The target is a bacterial Trm112 family protein: MVDAELLEILVCPEDKTPVTLASAETLAALNARIAAGDVKTRGGAAVAEPVTEGLVRADGKYLYPVREDIPVMLIDEAIPVG

The starting design is an antibody Fv, numbered sequentially along VH and along VL: VH: QVQLQESGPGLVKPSETLSLTCTVSGFLSDLNEEHWVRQAPGKGLEWLGVIDVEGYARYNTPFTSRLTISVDTSKNQFSLKLSSVTAADTAVYYCARDHGTLLAHWGQGTLVTVSS VL: EIVLTQSPDFQSVTPKEKVTITCRASQSVRKFLHWYQQKPDQSPKLLIKHISTLLSGIPSRFSGSGSGTDFTLTINSLEAEDAATYYCQQDYDSLWTFGQGTKLEIK

Folding the sequences together gives this model.
């Protein structure tokens, strides 16, 4: 689980806009697409495993996965969600 | 229905820049990506690169220094520029789009010949 | 780079026969292996995605199987219109690759 103080200062590495925790509904919809094999990161790698925690860019278009409580704030690892 | 049309010169001189445009008609979403693939005469398919609607591009390793892919979303146009061409760059060039699945939509292809 | 190696490179076939084409990946691509058909002077056409899922409009005589590194495209009763070159392709990693192709010709 991402630390609340860290969440307050994190921004999208591309456009510097805020990020917020993905809702359970957002994660469920994303994970259904992952199970279907229909999800790639912006860097082009297939997303083969479910995402259990993520940070969504302010405009709702990209999710940055959180792995082992560490946000992956890399443009190539961003997952299109919106 | 998505349709793609490649356009550009069919003949390019060595050392010059090959420049092609792909015009996409039909539905376009933020999740779509546009790919460029080429095929030298009698040879197999070679993936060149891809761009998303926000302009984030990535390229196949041999082309990183010579290839630029760009997008103009106001015109639904995607462009390819390949600099410093040689005869080895003679090929049919395709644009292709994914739509939740891999390259399901392809243009008809355009032959570009590199010759003096 | 994930190298996809197809076998055979070329096969002369008789209509109604069963045809099998293989694709071997240099490392696991999980289920992210796809098949394209390219008829002479035409653009490639996606036939099968994710190993075994036929795209809409593809005849049921086409099927795909395999897992991980070893994949097979099967045409159960070849028709003359199936004369084409077939490519496997992977999108598991960020550097997408195609197999070298398998050309089928009618005897």
């Amino acid at each position: 689980m991402v630390d609340a103080e860290l969440l307050e200062i994190l921004v999208c590495p591309e456009d510097k806009t805020p990020v917020t925790l993905a809702s359970a509904e957002t994660l469920a919809a994303l994970n259904a697409r992952i199970a279907a094999g229909d999800v790639k990161t912006r860097g082009g790698a297939a997303v083969a495993e479910p995402v259990t925690e993520g940070l969504v860019r302010a405009d709702g278009k990209y999710l940055y996965p959180v792995r082992e409580d560490i946000p992956v704030m890399l443009i190539d690892e961003a997952i299109p969600v919106g | 229905q998505v349709q793609l049309q490649e356009s550009g010169p069919g003949l390019v001189k060595p050392s010059e820049t090959l420049s092609l445009t792909c015009t996409v008609s039909g539905f376009l979403s933020d999740l779509n990506e546009e790919h460029w693939v080429r095929q030298a005469p009698g040879k197999g398919l070679e993936w060149l690169g891809v761009i998303d609607v926000e302009g984030y591009a990535r390229y196949n390793t041999p082309f990183t220094s010579r290839l630029t892919i760009s997008v103009d979303t106001s015109k639904n146009q995607f462009s390819l520029k390949l600099s410093s061409v040689t005869a080895a760059d003679t090929a049919v060039y395709y644009c292709a789009r994914d739509h939740g699945t891999l390259l399901a939509h392809w243009g008809q292809g355009t032959l570009v010949t590199v010759s003096s | 780079e994930i190298v996809l190696t197809q076998s055979p490179d070329f096969q002369s076939v008789t209509p109604k026969e069963k045809v099998t084409i293989t694709c071997r990946a240099s490392q696991s691509v999980r289920k992210f292996l796809h098949w394209y058909q390219q008829k002479p002077d035409q653009s490639p056409k996606l036939l099968i995605k994710h190993i075994s899922t036929l795209l809409s409009g593809i005849p049921s005589r086409f099927s795909g199987s395999g897992s991980g590194t070893d994949f097979t495209l099967t045409i159960n009763s070849l028709e003359a219109e199936d004369a084409a070159t077939y490519y496997c392709q992977q999108d598991y990693d960020s550097l997408w690759t195609f197999g070298q192709g398998t050309k089928l010709e009618i005897k």

All structures and effects on binding here are computed, not measured.

Next to the starting design, the VH Y56V/R58Y variant is predicted to bind the target far worse. In CDR-H2, VH Y56 originally rests against target R42 and I75 and hydrogen-bonds to D76, while VH R58 lies along target G43 and G44 and bonds to the G43 backbone. The variant cannot be placed reliably, so its contacts are unknown. Valine lacks tyrosine's reach and hydroxyl, but either mutation could be responsible. The start remains the working design.

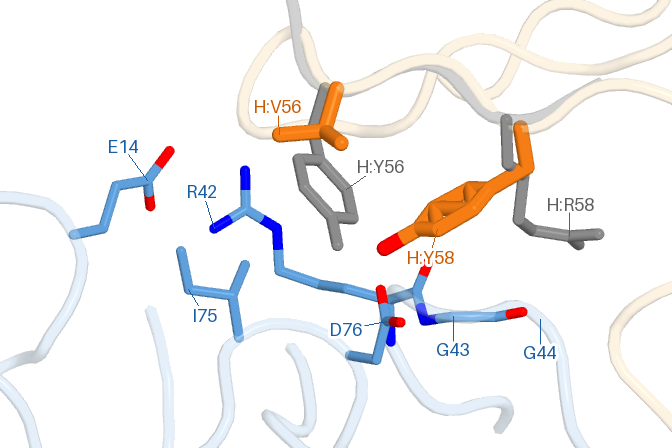
VH Y56V/R58Y laid onto the earlier pose, with old side chains in gray, new ones in orange, and target residues including R42, G43, I75 and D76 in blue. Only one of the repeated predictions is pictured each time, with dashes for its possible hydrogen bonds; only those that persist from model to model count as bonds in the text.

Predicted binding after VL D93I is about the same. Aspartate and isoleucine both only graze target G44 and A45 from CDR-L3, which probably explains why trading a charge for a hydrocarbon matters so little. The mutation is not kept.

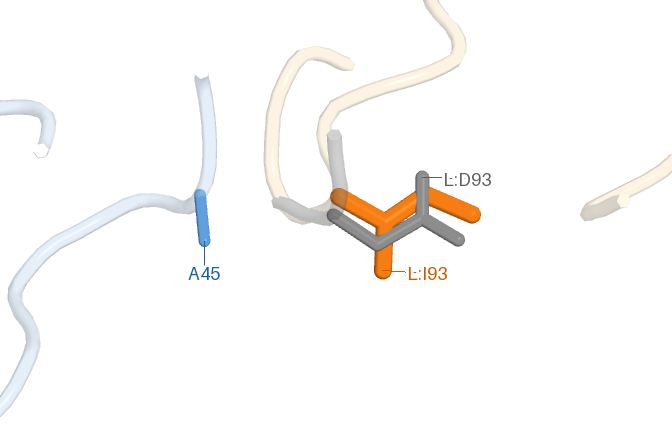
VL D93I beside target A45.

VL S94H is worth a look, because it hardly moves predicted binding. Histidine sits against target G44 just as serine does, so this CDR-L3 position seems to have room for a ring without rewarding it. Serine stays.

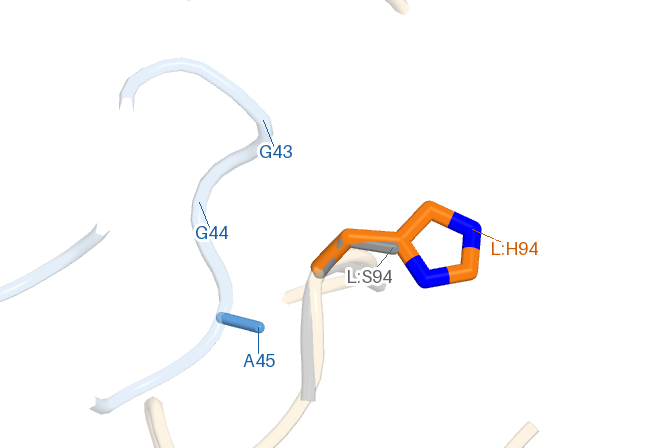
VL S94H with target G43, G44 and A45.

With VL F32K/S94N, modelled binding deteriorates sharply versus the working design. The pair removes the CDR-L1 ring that covers target G37 and A46 and replaces the serine next to target G44. No dependable pose emerges to show what the new side chains do, and both mutations are dropped.

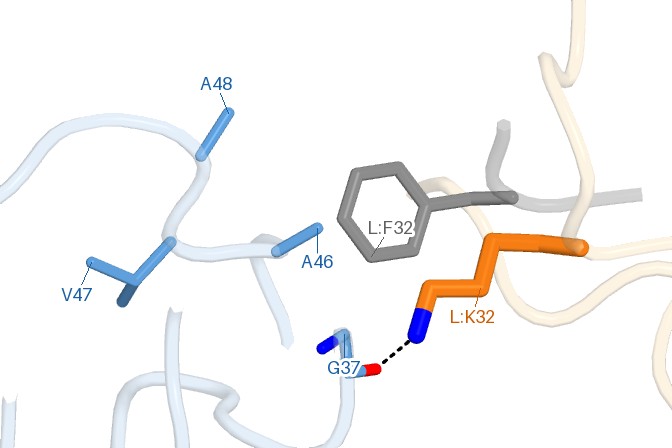
VL F32K with target G37, A46, V47 and A48.

In the VL K31L/H50L variant, the binder's hold on the target is predicted to be weaker. VL K31 in CDR-L1 and VL H50 in CDR-L2 normally hydrogen-bond to the target backbone at A35 and G37, respectively. Leucine side chains can make neither bond, a plausible cause, although the variant's placement is uncertain. The working design is unchanged.

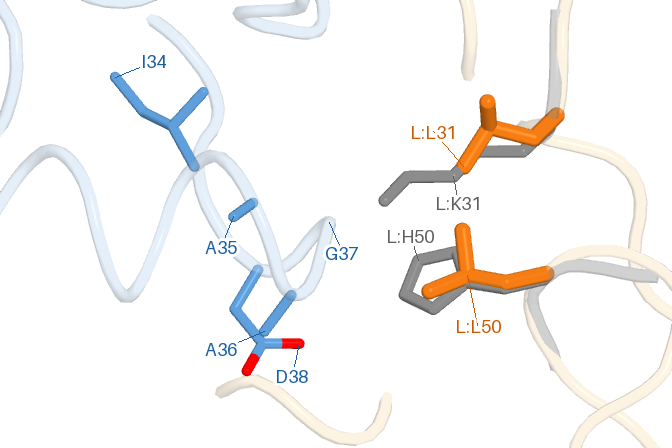
VL K31L/H50L along target I34 to D38.

Following VH R58K and VL Y92F together, the binder is expected to bind about as strongly as before. VH K58 still touches target G43, but exchanges arginine's backbone hydrogen bond for a salt bridge with target D76. VL F92 keeps the bond to target A46, which joins the two backbones and needs no hydroxyl. This variant is not adopted.

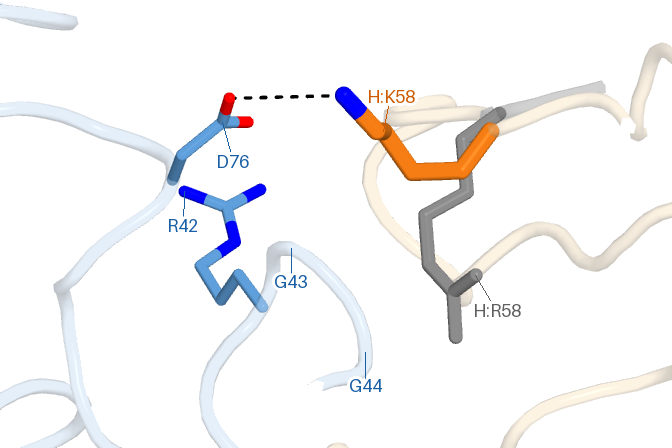
VH R58K with target R42, G43, G44 and D76.

Next to the working design, the VH D30S/R58K variant is predicted to bind better. In CDR-H1, VH S30 gives up aspartate's salt bridge with target K61, but nestles against K61 and Y62 and hydrogen-bonds to the backbone of target G82. VH K58 again pairs with target D76. A small hydroxyl may fit this spot better than a carboxylate, though neither mutation is tested alone. Both enter the working design.

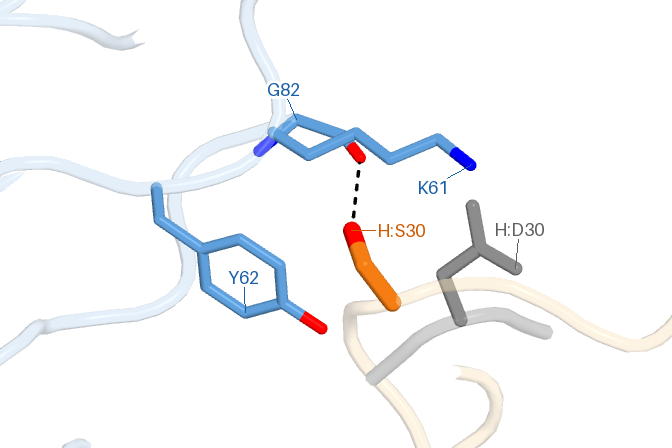
VH D30S with target K61, Y62 and G82.

Computed binding after VL F32K alone is much weaker. Lysine finds a hydrogen bond to the backbone of target G37 but loses the ring's packing against G37 and A46. Nearby, VL K31 loses its bond to target A35, and VH T101 loses its bond to target G37 and its contact with K40. These small target loop residues apparently suit a flat, nonpolar partner, so phenylalanine stays.

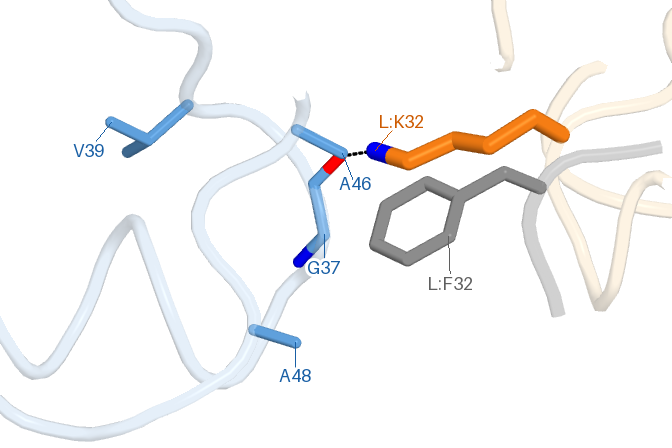
VL F32K with target G37, V39, A46 and A48.

VL K31L on its own is informative, because it impairs predicted binding. Lysine bonds to the backbone of target A35, near the end of a helix, whereas leucine merely brushes target G37. VH T101 also loses contact with target V39. Exposed carbonyls at a helix end often favor a positive hydrogen-bond donor, which may be the case here. Lysine is retained.

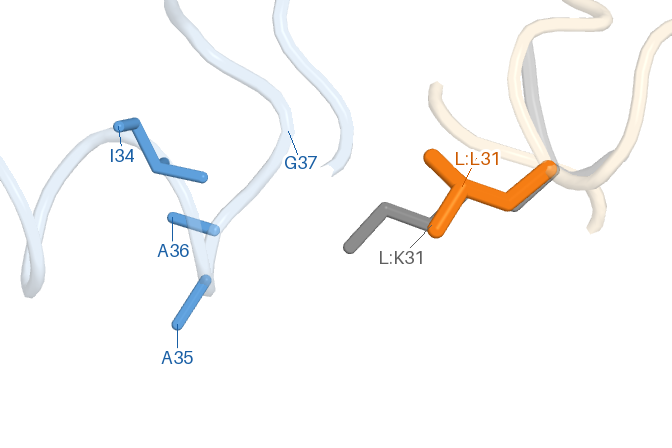
VL K31L with target I34, A35, A36 and G37.

With VL F32S, predicted binding falls below that of the working design. Serine makes no lasting contact, and hydrogen bonds from VL K31, VL H50 and VH T101 to the target backbone at A35 to G37 disappear, although VL K49 gains a salt bridge with target D38. The setback is smaller than with lysine, but both suggest that the ring also steadies its neighbors. The mutation is discarded.

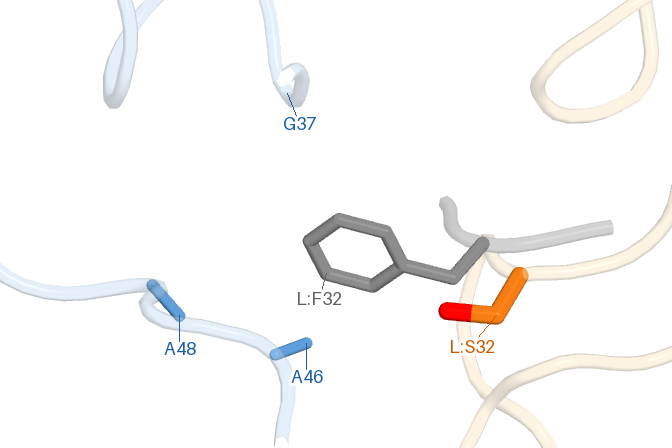
VL F32S with target G37, A46 and A48.

In the variant combining VH L31Y and VL K31I, the modelled hold on the target is weaker. VH L31 in CDR-H1 lies against target P80 and V81; tyrosine extends this to R33 and G82 and bonds to the V81 and G82 backbone. VL I31, however, loses the bond to target A35, and VH T101 loses its contacts with target G37 to V39. This resembles VL K31L, so the missing lysine may matter, while the tyrosine's own effect is unresolved. Neither is kept.

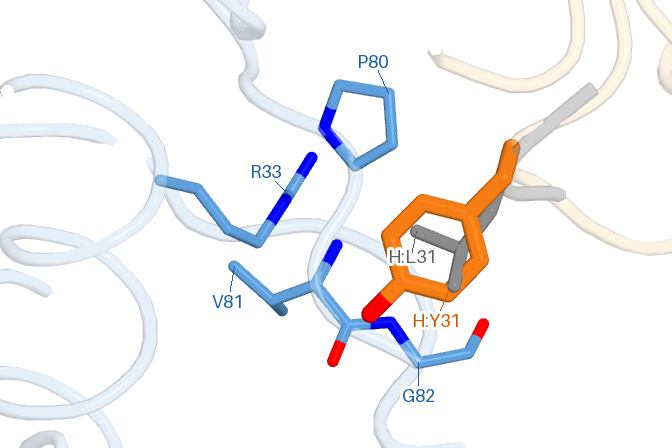
VH L31Y with target R33, P80, V81 and G82.

Following VH L31K/T101D, the binder is predicted to bind more weakly. VH K31 keeps target V81 but leaves P80 and brings its positive charge close to target R33. In CDR-H3, VH T101 bonds to the backbone of target G37 and lies along D38 to K40, whereas aspartate finds no stable partner. Repulsion from target R33 or D38 could contribute, and the pair is set aside.

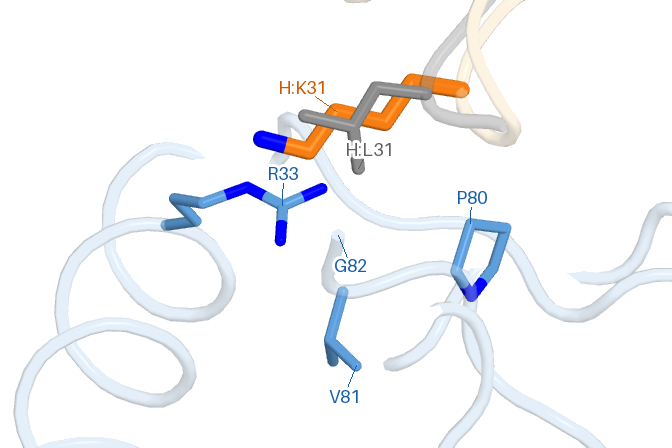
VH L31K with target R33, P80, V81 and G82.

Next to the working design, the VH E54D variant is computed to bind about equally well. The shorter CDR-H2 acid keeps the salt bridges with target R57 and K61, adds a hydrogen bond to Y62 and no longer sits close to the negative E14. VH E33 also gains a salt bridge with target K40. The contacts do not explain why these apparent gains bring no benefit. Glutamate stays.

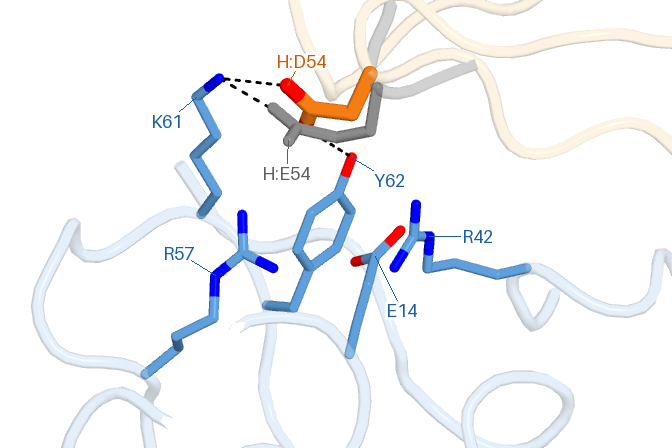
VH E54D with target E14, R42, R57, K61 and Y62.

Predicted binding after VH E33F is stronger. Glutamate at this CDR-H1 position scarcely reaches target R42, while phenylalanine presses against both R42 and P80. Aromatic rings pair well with arginine and proline, so it probably fills underused space. Elsewhere, VL K49 gains a salt bridge with target D38, and VH T101 lets go of target G37 to V39. The mutation joins the working design.

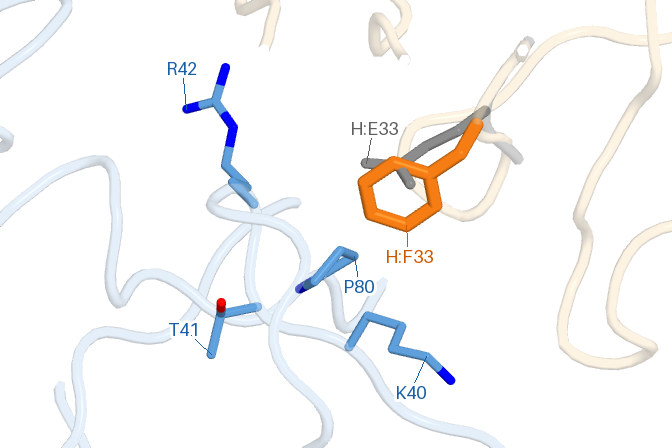
VH E33F with target K40, T41, R42 and P80.

VH G100E with VL D91E is worth noting, because it leaves expected binding essentially where it is. VH E100 in CDR-H3 only skims target D38, as glycine does. VL E91 in CDR-L3 loses aspartate's packing against target K40 but preserves the salt bridge, which may be what counts. Neither is carried forward.

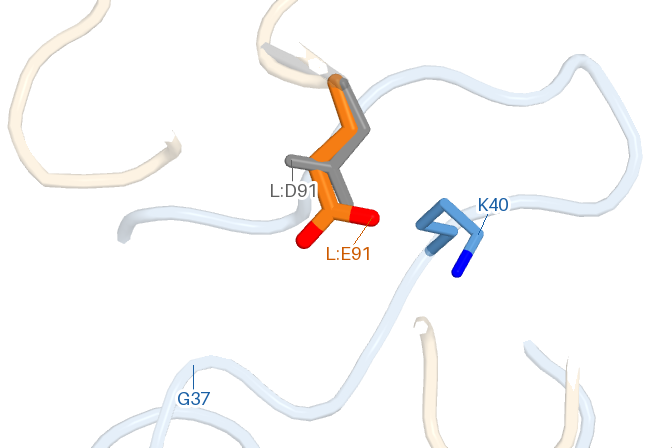
VL D91E with target G37 and K40.

With VH D52A/G100Y, predicted binding drops far below that of the working design. Alanine removes the CDR-H2 salt bridge with target R42, and tyrosine puts a bulky ring in place of a flexible glycine near target D38. Either could be costly, and the variant has no trustworthy pose to inspect. Both are rejected.

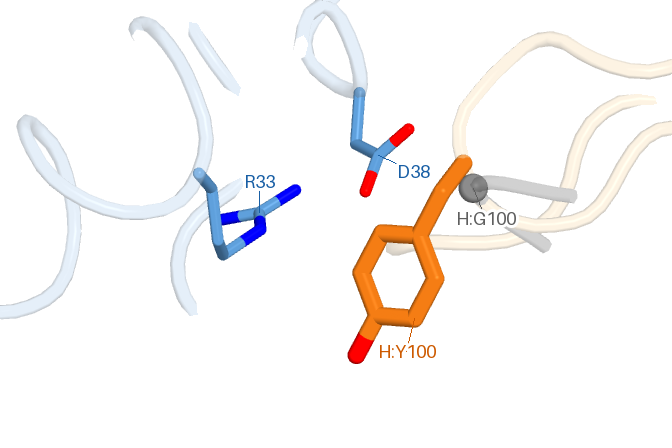
VH G100Y with target R33 and D38.

The best design overall carries VH D30S/E33F/R58K and is predicted to bind far better than the start: VH: QVQLQESGPGLVKPSETLSLTCTVSGFLSSLNFEHWVRQAPGKGLEWLGVIDVEGYAKYNTPFTSRLTISVDTSKNQFSLKLSSVTAADTAVYYCARDHGTLLAHWGQGTLVTVSS VL: EIVLTQSPDFQSVTPKEKVTITCRASQSVRKFLHWYQQKPDQSPKLLIKHISTLLSGIPSRFSGSGSGTDFTLTINSLEAEDAATYYCQQDYDSLWTFGQGTKLEIK

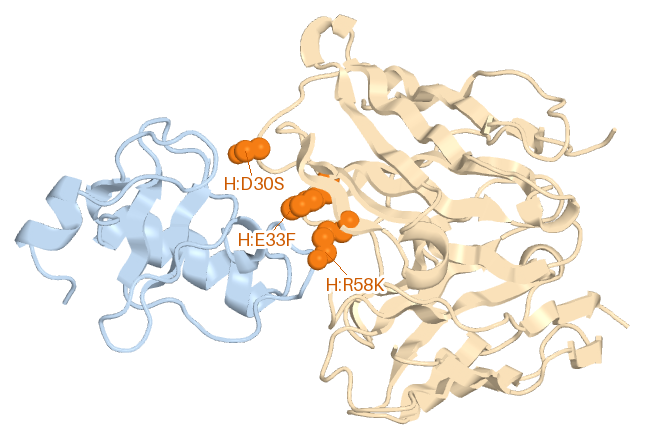
The whole final complex, with the target in pale blue, the binder in pale orange and the VH D30S/E33F/R58K side chains as orange spheres.

Against this target, the predictions favor aromatic rings on its loops: VH F33 on target R42 and P80, and VL F32 on target G37, A46 and A48. VH Y56 on target R42, I75 and D76 and the nonpolar VH L31 on target P80 and V81 extend that packing, though neither is tested alone. The favored design also offers hydrogen bonds to exposed target backbone, through VL K31, VL H50 and a small VH S30, which is adopted together with VH K58.

Complementary charges complete the modelled interface. Acids at VH 52, VH 54 and VL 91 meet target R42, the R57 and K61 pair, and K40, respectively, with either acid tolerated at the latter two binder positions. VH K58, VL R30 and VL K49 meet target D76, E49 and D38. The mutations VL D93I and VL S94H make little difference. The predictions argue against lysine or serine at VL 32 and aliphatic residues at VL 31 and, less certainly because the evidence comes from paired mutations, against trimming VH D52 or Y56 or placing like charges beside target R33 or at VH 101 near target D38.